# Substitutions in a nanobody against a Por secretion system sorting domain

The target was the Por secretion system C-terminal sorting domain from *Raineya orbicola*.

Target sequence: MYNPVLENWAVERVYPNPAQNKANIDLVALFDENYTIKLFNLQGIEMYEQKGSINKGFNQIEVQFGNNLPKGTYLLLLTTPSQMYQHKLIVQ

Starting nanobody, numbered sequentially along the chain: DVQLVESGGGSVQAGGSLRLSCAASGKTSSLFLAGWFRQAPGKEREGVAAGFFRVGITYYADSVKGRFTVSLDNAENTVYLQMNSLKPEDTALYYCAAGDFGSSSVTSPSAYDYWGQGTQVTVSS

The two are predicted to dock like this:
Amino acid sequence: MYNPVLENWAVERVYPNPAQNKANIDLVALFDENYTIKLFNLQGIEMYEQKGSINKGFNQIEVQFGNNLPKGTYLLLLTTPSQMYQHKLIVQ
Amino acid sequence: DVQLVESGGGSVQAGGSLRLSCAASGKTSSLFLAGWFRQAPGKEREGVAAGFFRVGITYYADSVKGRFTVSLDNAENTVYLQMNSLKPEDTALYYCAAGDFGSSSVTSPSAYDYWGQGTQVTVSS
């Protein structure tokens, strides 16, 4: 009997943390989806947004937020139509 | 340090509506994430809806999109789950959960530090 509880993708790691001007997300996906990544500061202000594609199989997404982000703690949200992943990112 | 108390569960016929409430008390100012899980008999606990209310971002499982809405009343420190167009498949024990943010899927129980005791929702055909 097949009983699908389908999660399309799973994050394996996010690195480095702390980060300086970019971070990488390693993930594995069962099928293709488009993603949105947003960084929010602790006051809830969106400081960065990036969009792209997740492909079936292994993905390494480079989050290139740059040198203009103030040092501090950020909420990183990786969102697709199917799922949402959160990450506490420290920028130094 | 944070206590969560669910209410609003009950029995309804398919197509009906219920609103679940989750009252939070204690040191709630550090919480970034709140959400709802459910567990039907013989099944694993699954994430239903979640919100990062400070940033206005919400998540819904595919099975409930368009039917359920999660919201926060800041004045009452209460998270709601409005459930419309209920189906027998929605029958489950519903749990409120909350926490600070970390590195996890928002549907993972490990993302949440605090849990309520649950409120039963039963949907008859």
């Amino acid at each position: 009997m097949y009983n699908p509880v389908l999660e399309n993708w799973a994050v394996e790691r996010v690195y480095p943390n702390p980060a300086q001007n970019k971070a990488n997300i390693d993930l594995v996906a069962l099928f293709d989806e488009n993603y949105t990544i947003k960084l929010f500061n602790l006051q809830g202000i969106e400081m960065y947004e990036q969009k792209g594609s997740i492909n079936k199989g292994f993905n390494q997404i480079e989050v290139q937020f740059g040198n203009n982000l103030p040092k501090g703690t950020y909420l990183l949200l990786l969102t697709t139509p199917s799922q949402m992943y959160q990450h506490k990112l420290i920028v130094q | 340090d944070v206590q969560l108390v669910e209410s609003g569960g009950g029995s309804v016929q398919a197509g009906g509506s219920l609103r679940l409430s989750c009252a939070a008390s204690g040191k709630t100012s550090s919480l970034f994430l709140a959400g709802w899980f459910r567990q039907a008999p013989g099944k694993e606990r699954e994430g239903v809806a979640a919100g990062f209310f400070r940033v206005g971002i919400t998540y819904y499982a595919d099975s409930v999109k368009g039917r359920f809405t999660v919201s926060l009343d800041n004045a009452e420190n209460t998270v709601y789950l409005q459930m419309n167009s209920l189906k027998p498949e929605d029958t489950a024990l519903y749990y409120c959960a909350a926490g600070d943010f970390g590195s996890s899927s928002v549907t993972s129980p490990s993302a949440y530090d605090y849990w309520g005791q649950g409120t039963q929702v039963t949907v008859s055909s």

All structures and effects on binding described here were computed, so they are plausible estimates and not measurements.

## Step 1: Phe101Leu

Phe101, in the binder's CDR3, lay against target Leu42, Tyr74, Leu75 and Lys88. The predicted outcome of Phe101Leu was better engagement of the target, and the variant became the reference, the design to build on and compare against. Leucine kept only the contacts with Leu75 and Lys88, suggesting that a compact aliphatic group fitted there more comfortably than a ring.

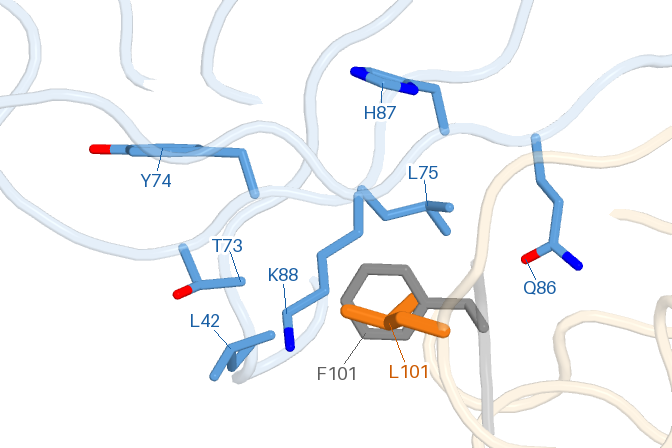
Phe101Leu, with the old side chain gray, the new one orange, and target residues including Leu42, Leu75 and Lys88 blue. Throughout, dashed lines are the polar contacts of just the one model drawn; only those that persist from model to model count as bonds in the text.

## Step 2: Ile57Lys

Ile57 in CDR2 rested on target Phe40, Leu77 and Met84. Per the model, Ile57Lys probably impaired recognition severely, and it was dropped. The variant could not be placed reliably, perhaps because burying a charge on this nonpolar patch was too costly.

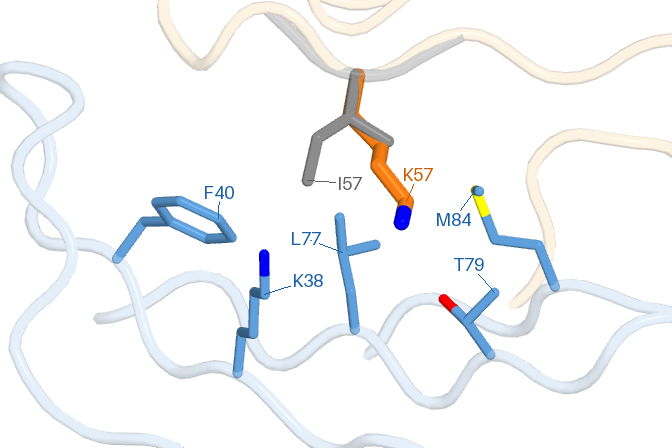
Ile57Lys laid onto the reference pose, near target Phe40, Leu77 and Met84.

## Step 3: Phe32Trp and Val55Ile

Phe32 in CDR1 touched target Leu42, while Val55 in CDR2 met Phe40 and Gly44. Swapping in Phe32Trp and Val55Ile was predicted to make a stronger binder, and both entered the reference. Trp32 kept Leu42 and reached target Leu75, while Ile55 kept valine's partners. The added hydrophobic bulk may have filled the interface better, though neither substitution could be credited separately.

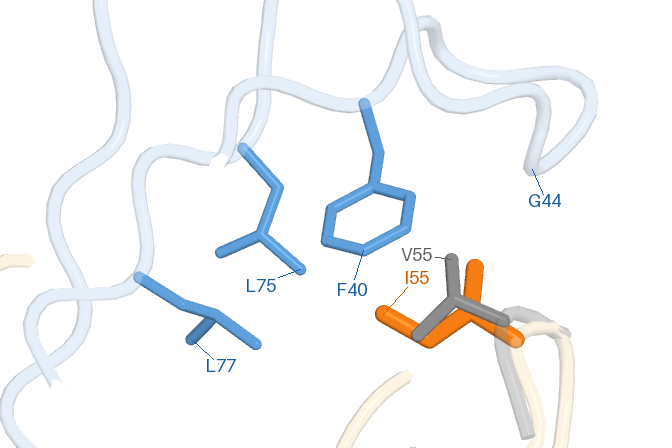
Val55Ile beside target Phe40, Gly44, Leu75 and Leu77.

## Step 4: Leu101Trp

Binder Leu101 sat against target Leu75 and Lys88. What Leu101Trp produced in the model was much weaker binding, so leucine stayed. Tryptophan added target Leu42, Thr73 and Tyr74, and binder Ile55 gained Leu75. However, binder Trp32 lost Leu75, Phe52 lost Met84, and framework Lys65 lost its hydrogen bond to the backbone of target Pro81. The large ring apparently made its contacts at the expense of the fit elsewhere.

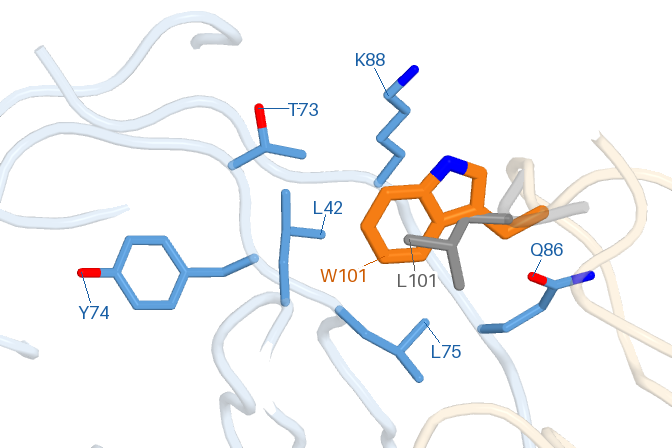
Leu101Trp among target Leu42, Thr73, Tyr74, Leu75 and Lys88.

## Step 5: Leu33Ala and Ile55Gly

Leu33 in CDR1 only grazed target Gln86, whereas Ile55 covered Phe40 and Gly44. The sequence containing Leu33Ala and Ile55Gly was predicted to bind far more loosely and was set aside. No dependable complex emerged. Glycine may have removed packing and loosened CDR2, but shortening Leu33 could also have disturbed the nanobody itself.

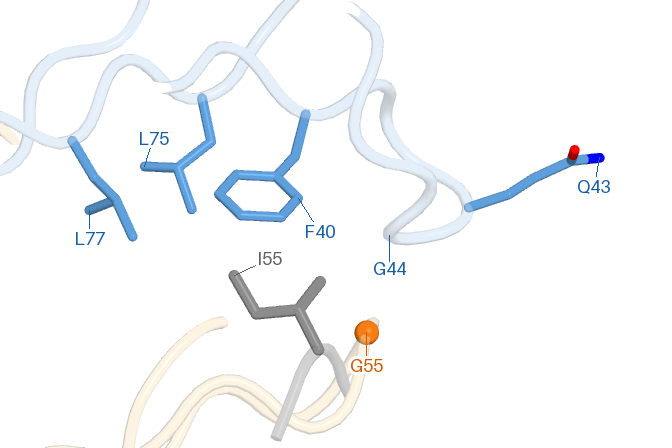
Ile55Gly facing target Phe40, Gly44 and Leu75.

## Step 6: Gly102Leu and Ser104Val

In CDR3, the Gly102 backbone hydrogen-bonded to target Gln86 and to the main chain of His87 and Lys88. Binder Ser104 bonded to both the backbone and the side chain of Gln86. The computed outcome of Gly102Leu with Ser104Val was a large loss of engagement, and the reference stood. The binding mode became uncertain. Such close backbone pairing may leave no room for leucine, and valine lacks serine's hydroxyl, so either could have been responsible.

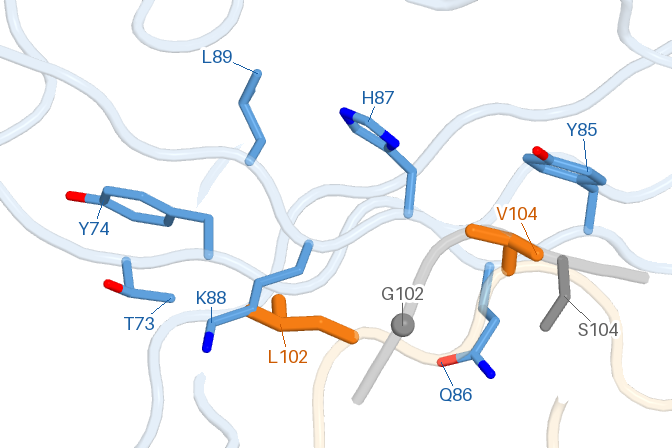
Gly102Leu and Ser104Val laid onto the reference pose, alongside target Gln86, His87 and Lys88.

## Step 7: Ser105Arg

Ser105 in CDR3 made only glancing contact with target Glu7, Met84 and Tyr85. Per the model, Ser105Arg probably left recognition about the same, and it was not adopted. Arginine formed a salt bridge with Glu7, but binder Thr107 lost its hydrogen bond to that glutamate. One polar interaction may simply have replaced another.

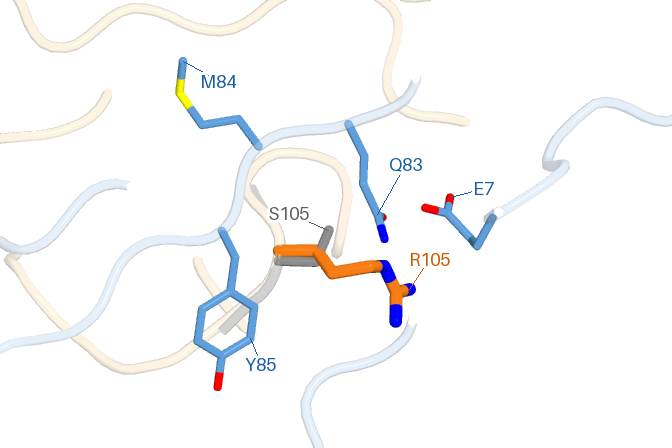
Ser105Arg near target Glu7, Met84 and Tyr85.

## Step 8: Trp32Ala and Gly102Glu

Binder Trp32 leaned on target Leu42 and Leu75, and Gly102 ran along the target strand from Gln86 to Lys88. Introducing Trp32Ala and Gly102Glu was expected to leave a far weaker binder, so neither was kept. The model found no convincing placement. Lost aromatic packing and a charged side chain crowding the strand were both plausible causes.

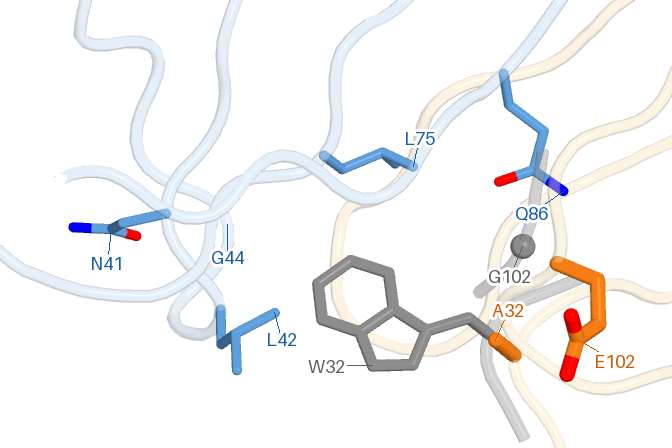
Trp32Ala and Gly102Glu with target Leu42, Leu75 and Gln86.

## Step 9: Ile55Val and Ser104Arg

Binder Ile55 contacted target Phe40 and Gly44, and Ser104 hydrogen-bonded to target Gln86. Together, Ile55Val and Ser104Arg produced much weaker predicted binding and were discarded. Valine retained isoleucine's partners, while Arg104 kept the backbone pairing with Gln86 but lost the side-chain bond. Binder Ser103 gained contacts with target Tyr85 and His87. The missing hydroxyl was a reasonable suspect, although the return to valine also undid part of step 3.

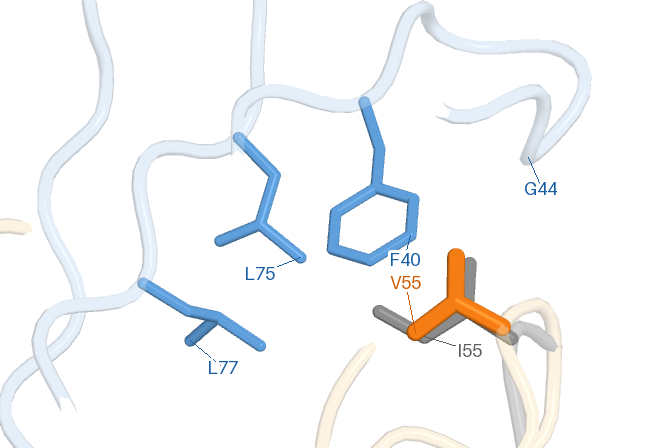
Ile55Val against target Phe40, Gly44, Leu75 and Leu77.

## Step 10: Val106Glu

Val106 in CDR3 paired its backbone with that of target Met84 and also nestled against that residue. With Val106Glu, the modelled binding was far looser, and valine was retained. No trustworthy pose remained. A carboxylate was probably a poor neighbour for methionine, giving up water without finding a compensating partner.

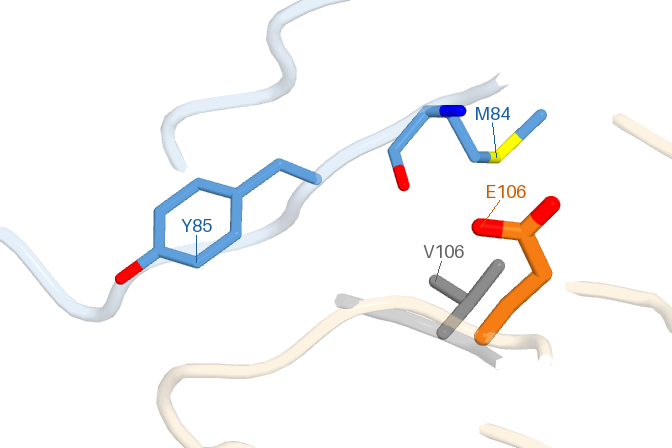
Val106Glu next to target Met84 and Tyr85.

## Step 11: Leu101Tyr

The reference still had Leu101 against target Leu75 and Lys88. For engagement of the target, the predicted outcome of Leu101Tyr was a large loss, and it was rejected. Tyrosine additionally reached target Leu42 and Thr73, while binder Thr107 lost its bond to Glu7. Phenylalanine, tryptophan and tyrosine had each touched more of the target than leucine and fared worse, suggesting that shape mattered more than reach.

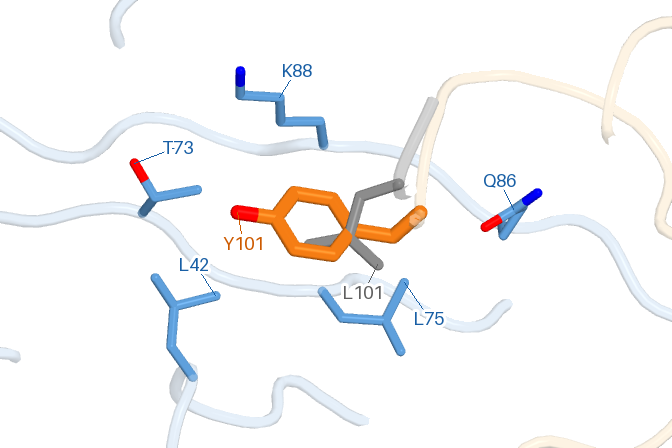
Leu101Tyr among target Leu42, Thr73, Leu75 and Lys88.

## Step 12: Ser103Asp

Ser103 in CDR3 hydrogen-bonded to target His87. According to the model, Ser103Asp probably left recognition essentially intact, and the reference kept serine. Aspartate preserved that bond, lay against His87 and added hydrogen bonds to target Tyr85 and the Lys88 backbone. These contacts did not explain the lack of gain, though the cost of desolvating a charge might have offset them.

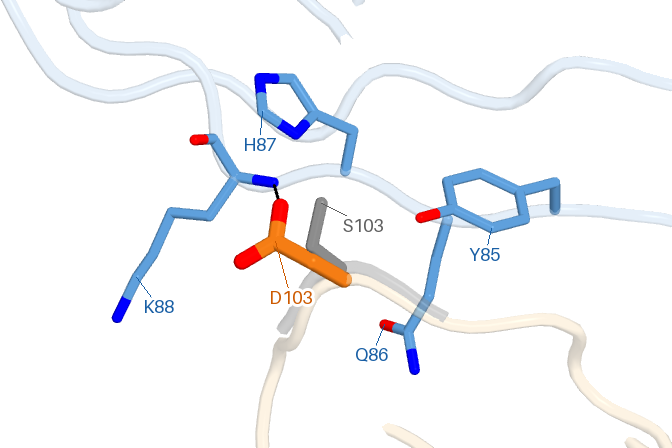
Ser103Asp beside target Tyr85, His87 and Lys88.

## Step 13: Phe52Val

Phe52 in CDR2 spanned target Leu75, Leu77, Met84 and Gln86. Swapping in Phe52Val left a much weaker binder in the prediction, so phenylalanine remained. Valine scarcely reached Leu75 and Leu77. Binder Leu33 settled against Gln86, but Trp32 lost Leu75 and Gly102 lost its backbone bond with target His87. The ring seemed to fill a central space and support the neighbouring loops.

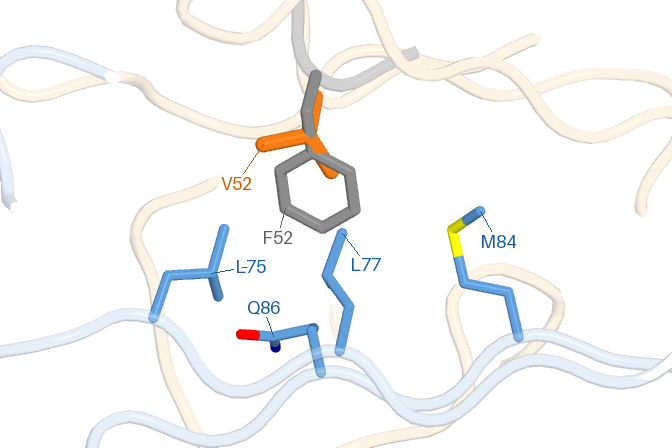
Phe52Val over target Leu75, Leu77, Met84 and Gln86.

## Step 14: Ile55Phe

Binder Ile55 lay over target Phe40 and Gly44. What Ile55Phe produced was roughly unaltered computed binding, and it was not carried forward. The ring extended to target Leu42 and Leu75, while binder Trp32 and Leu101 both lost Leu75. Packing appeared to have been redistributed without net benefit.

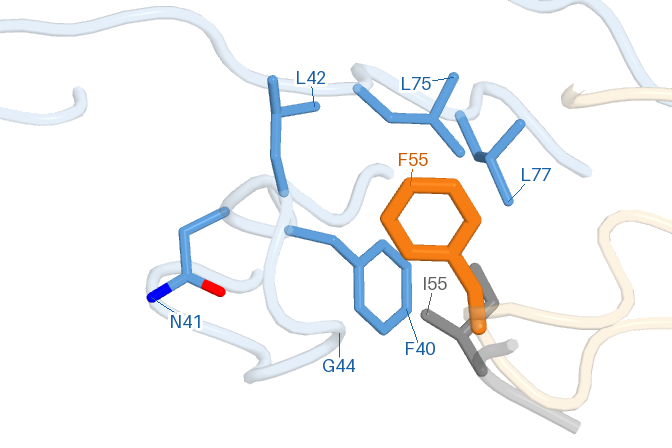
Ile55Phe with target Phe40, Leu42, Gly44 and Leu75.

## Step 15: Ile55Tyr and Ile57Leu

Binder Ile55 and Ile57 shared target Phe40, the former also touching Gly44 and the latter Leu77 and Met84. The sequence containing Ile55Tyr and Ile57Leu was predicted to bind much more loosely and was dropped. Its position on the target was unresolved. Since phenylalanine had been tolerated at 55, the likelier causes were the added hydroxyl, the altered branching at 57, or the combination.

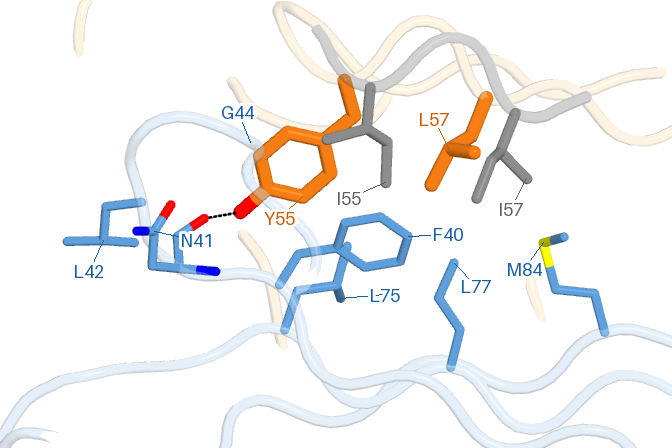
Ile55Tyr and Ile57Leu near target Phe40, Gly44, Leu77 and Met84.

## Step 16: Ala111Gly

Ala111 in CDR3 just brushed target Gln86. The predicted outcome of Ala111Gly was improved engagement, and the variant became the reference. Glycine itself made no persistent contact with the target. The backbones of binder Asp100 and Ser103 gained hydrogen bonds to target Gln86 and Tyr85, respectively, and Ile55 reached Leu42. Meanwhile, binder Trp32 lost Leu75, and Phe52 and Ile57 lost Met84. The benefit was presumably indirect, with glycine perhaps letting CDR3 settle along the target strand.

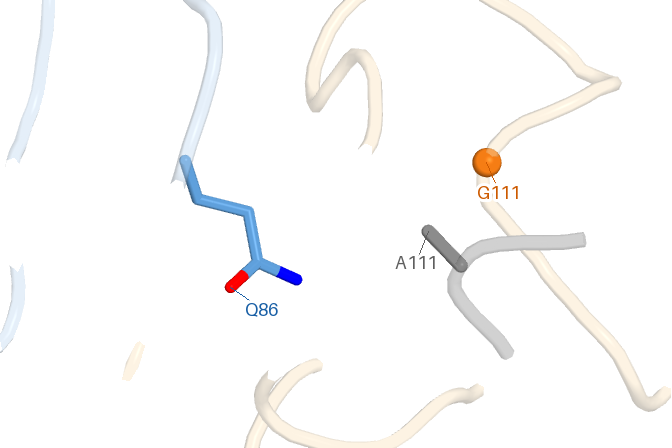
Ala111Gly near target Gln86.

## The final design

The best design combined Phe32Trp, Val55Ile, Phe101Leu and Ala111Gly. Its predicted binding was far better than that of the starting nanobody, and its interface was modelled with confidence.

Final sequence: DVQLVESGGGSVQAGGSLRLSCAASGKTSSLWLAGWFRQAPGKEREGVAAGFFRIGITYYADSVKGRFTVSLDNAENTVYLQMNSLKPEDTALYYCAAGDLGSSSVTSPSGYDYWGQGTQVTVSS

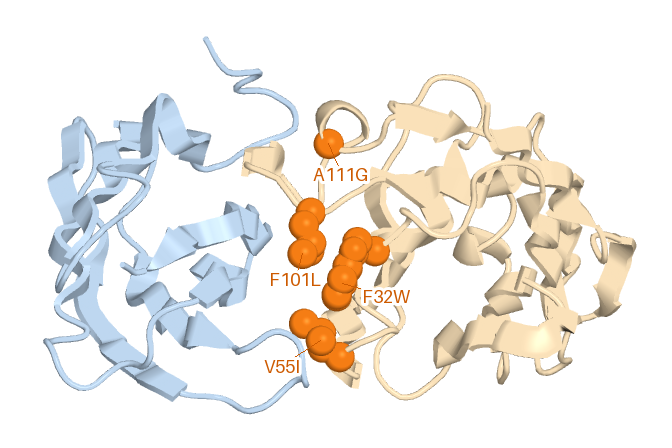
The whole final complex, with the target pale blue, the binder pale orange and the side chains that differ from the start as orange spheres.

## What this target wants from a binder

The predictions favored well-fitted nonpolar side chains over target Phe40, Leu42, Leu75 and Leu77. On the binder, that meant an aromatic ring at 52, isoleucine at 57 and leucine at 101. Trp32 and Ile55 helped as a pair, and position 55 also accepted phenylalanine.

They also favored a CDR3 hydrogen-bonded along the target strand from Met84 to Lys88, with glycine at 102, serine at 104 and nonpolar valine at 106, although the evidence for 102 and 104 came only from paired substitutions. Glycine at 111 helped without holding the target itself.

The changes to avoid, by these predictions, were lysine at 57, glutamate at 106, a small side chain at 52 and an aromatic one at 101. Charges at 103 and 105 were tolerated, but their extra contacts brought no clear gain in modelled binding.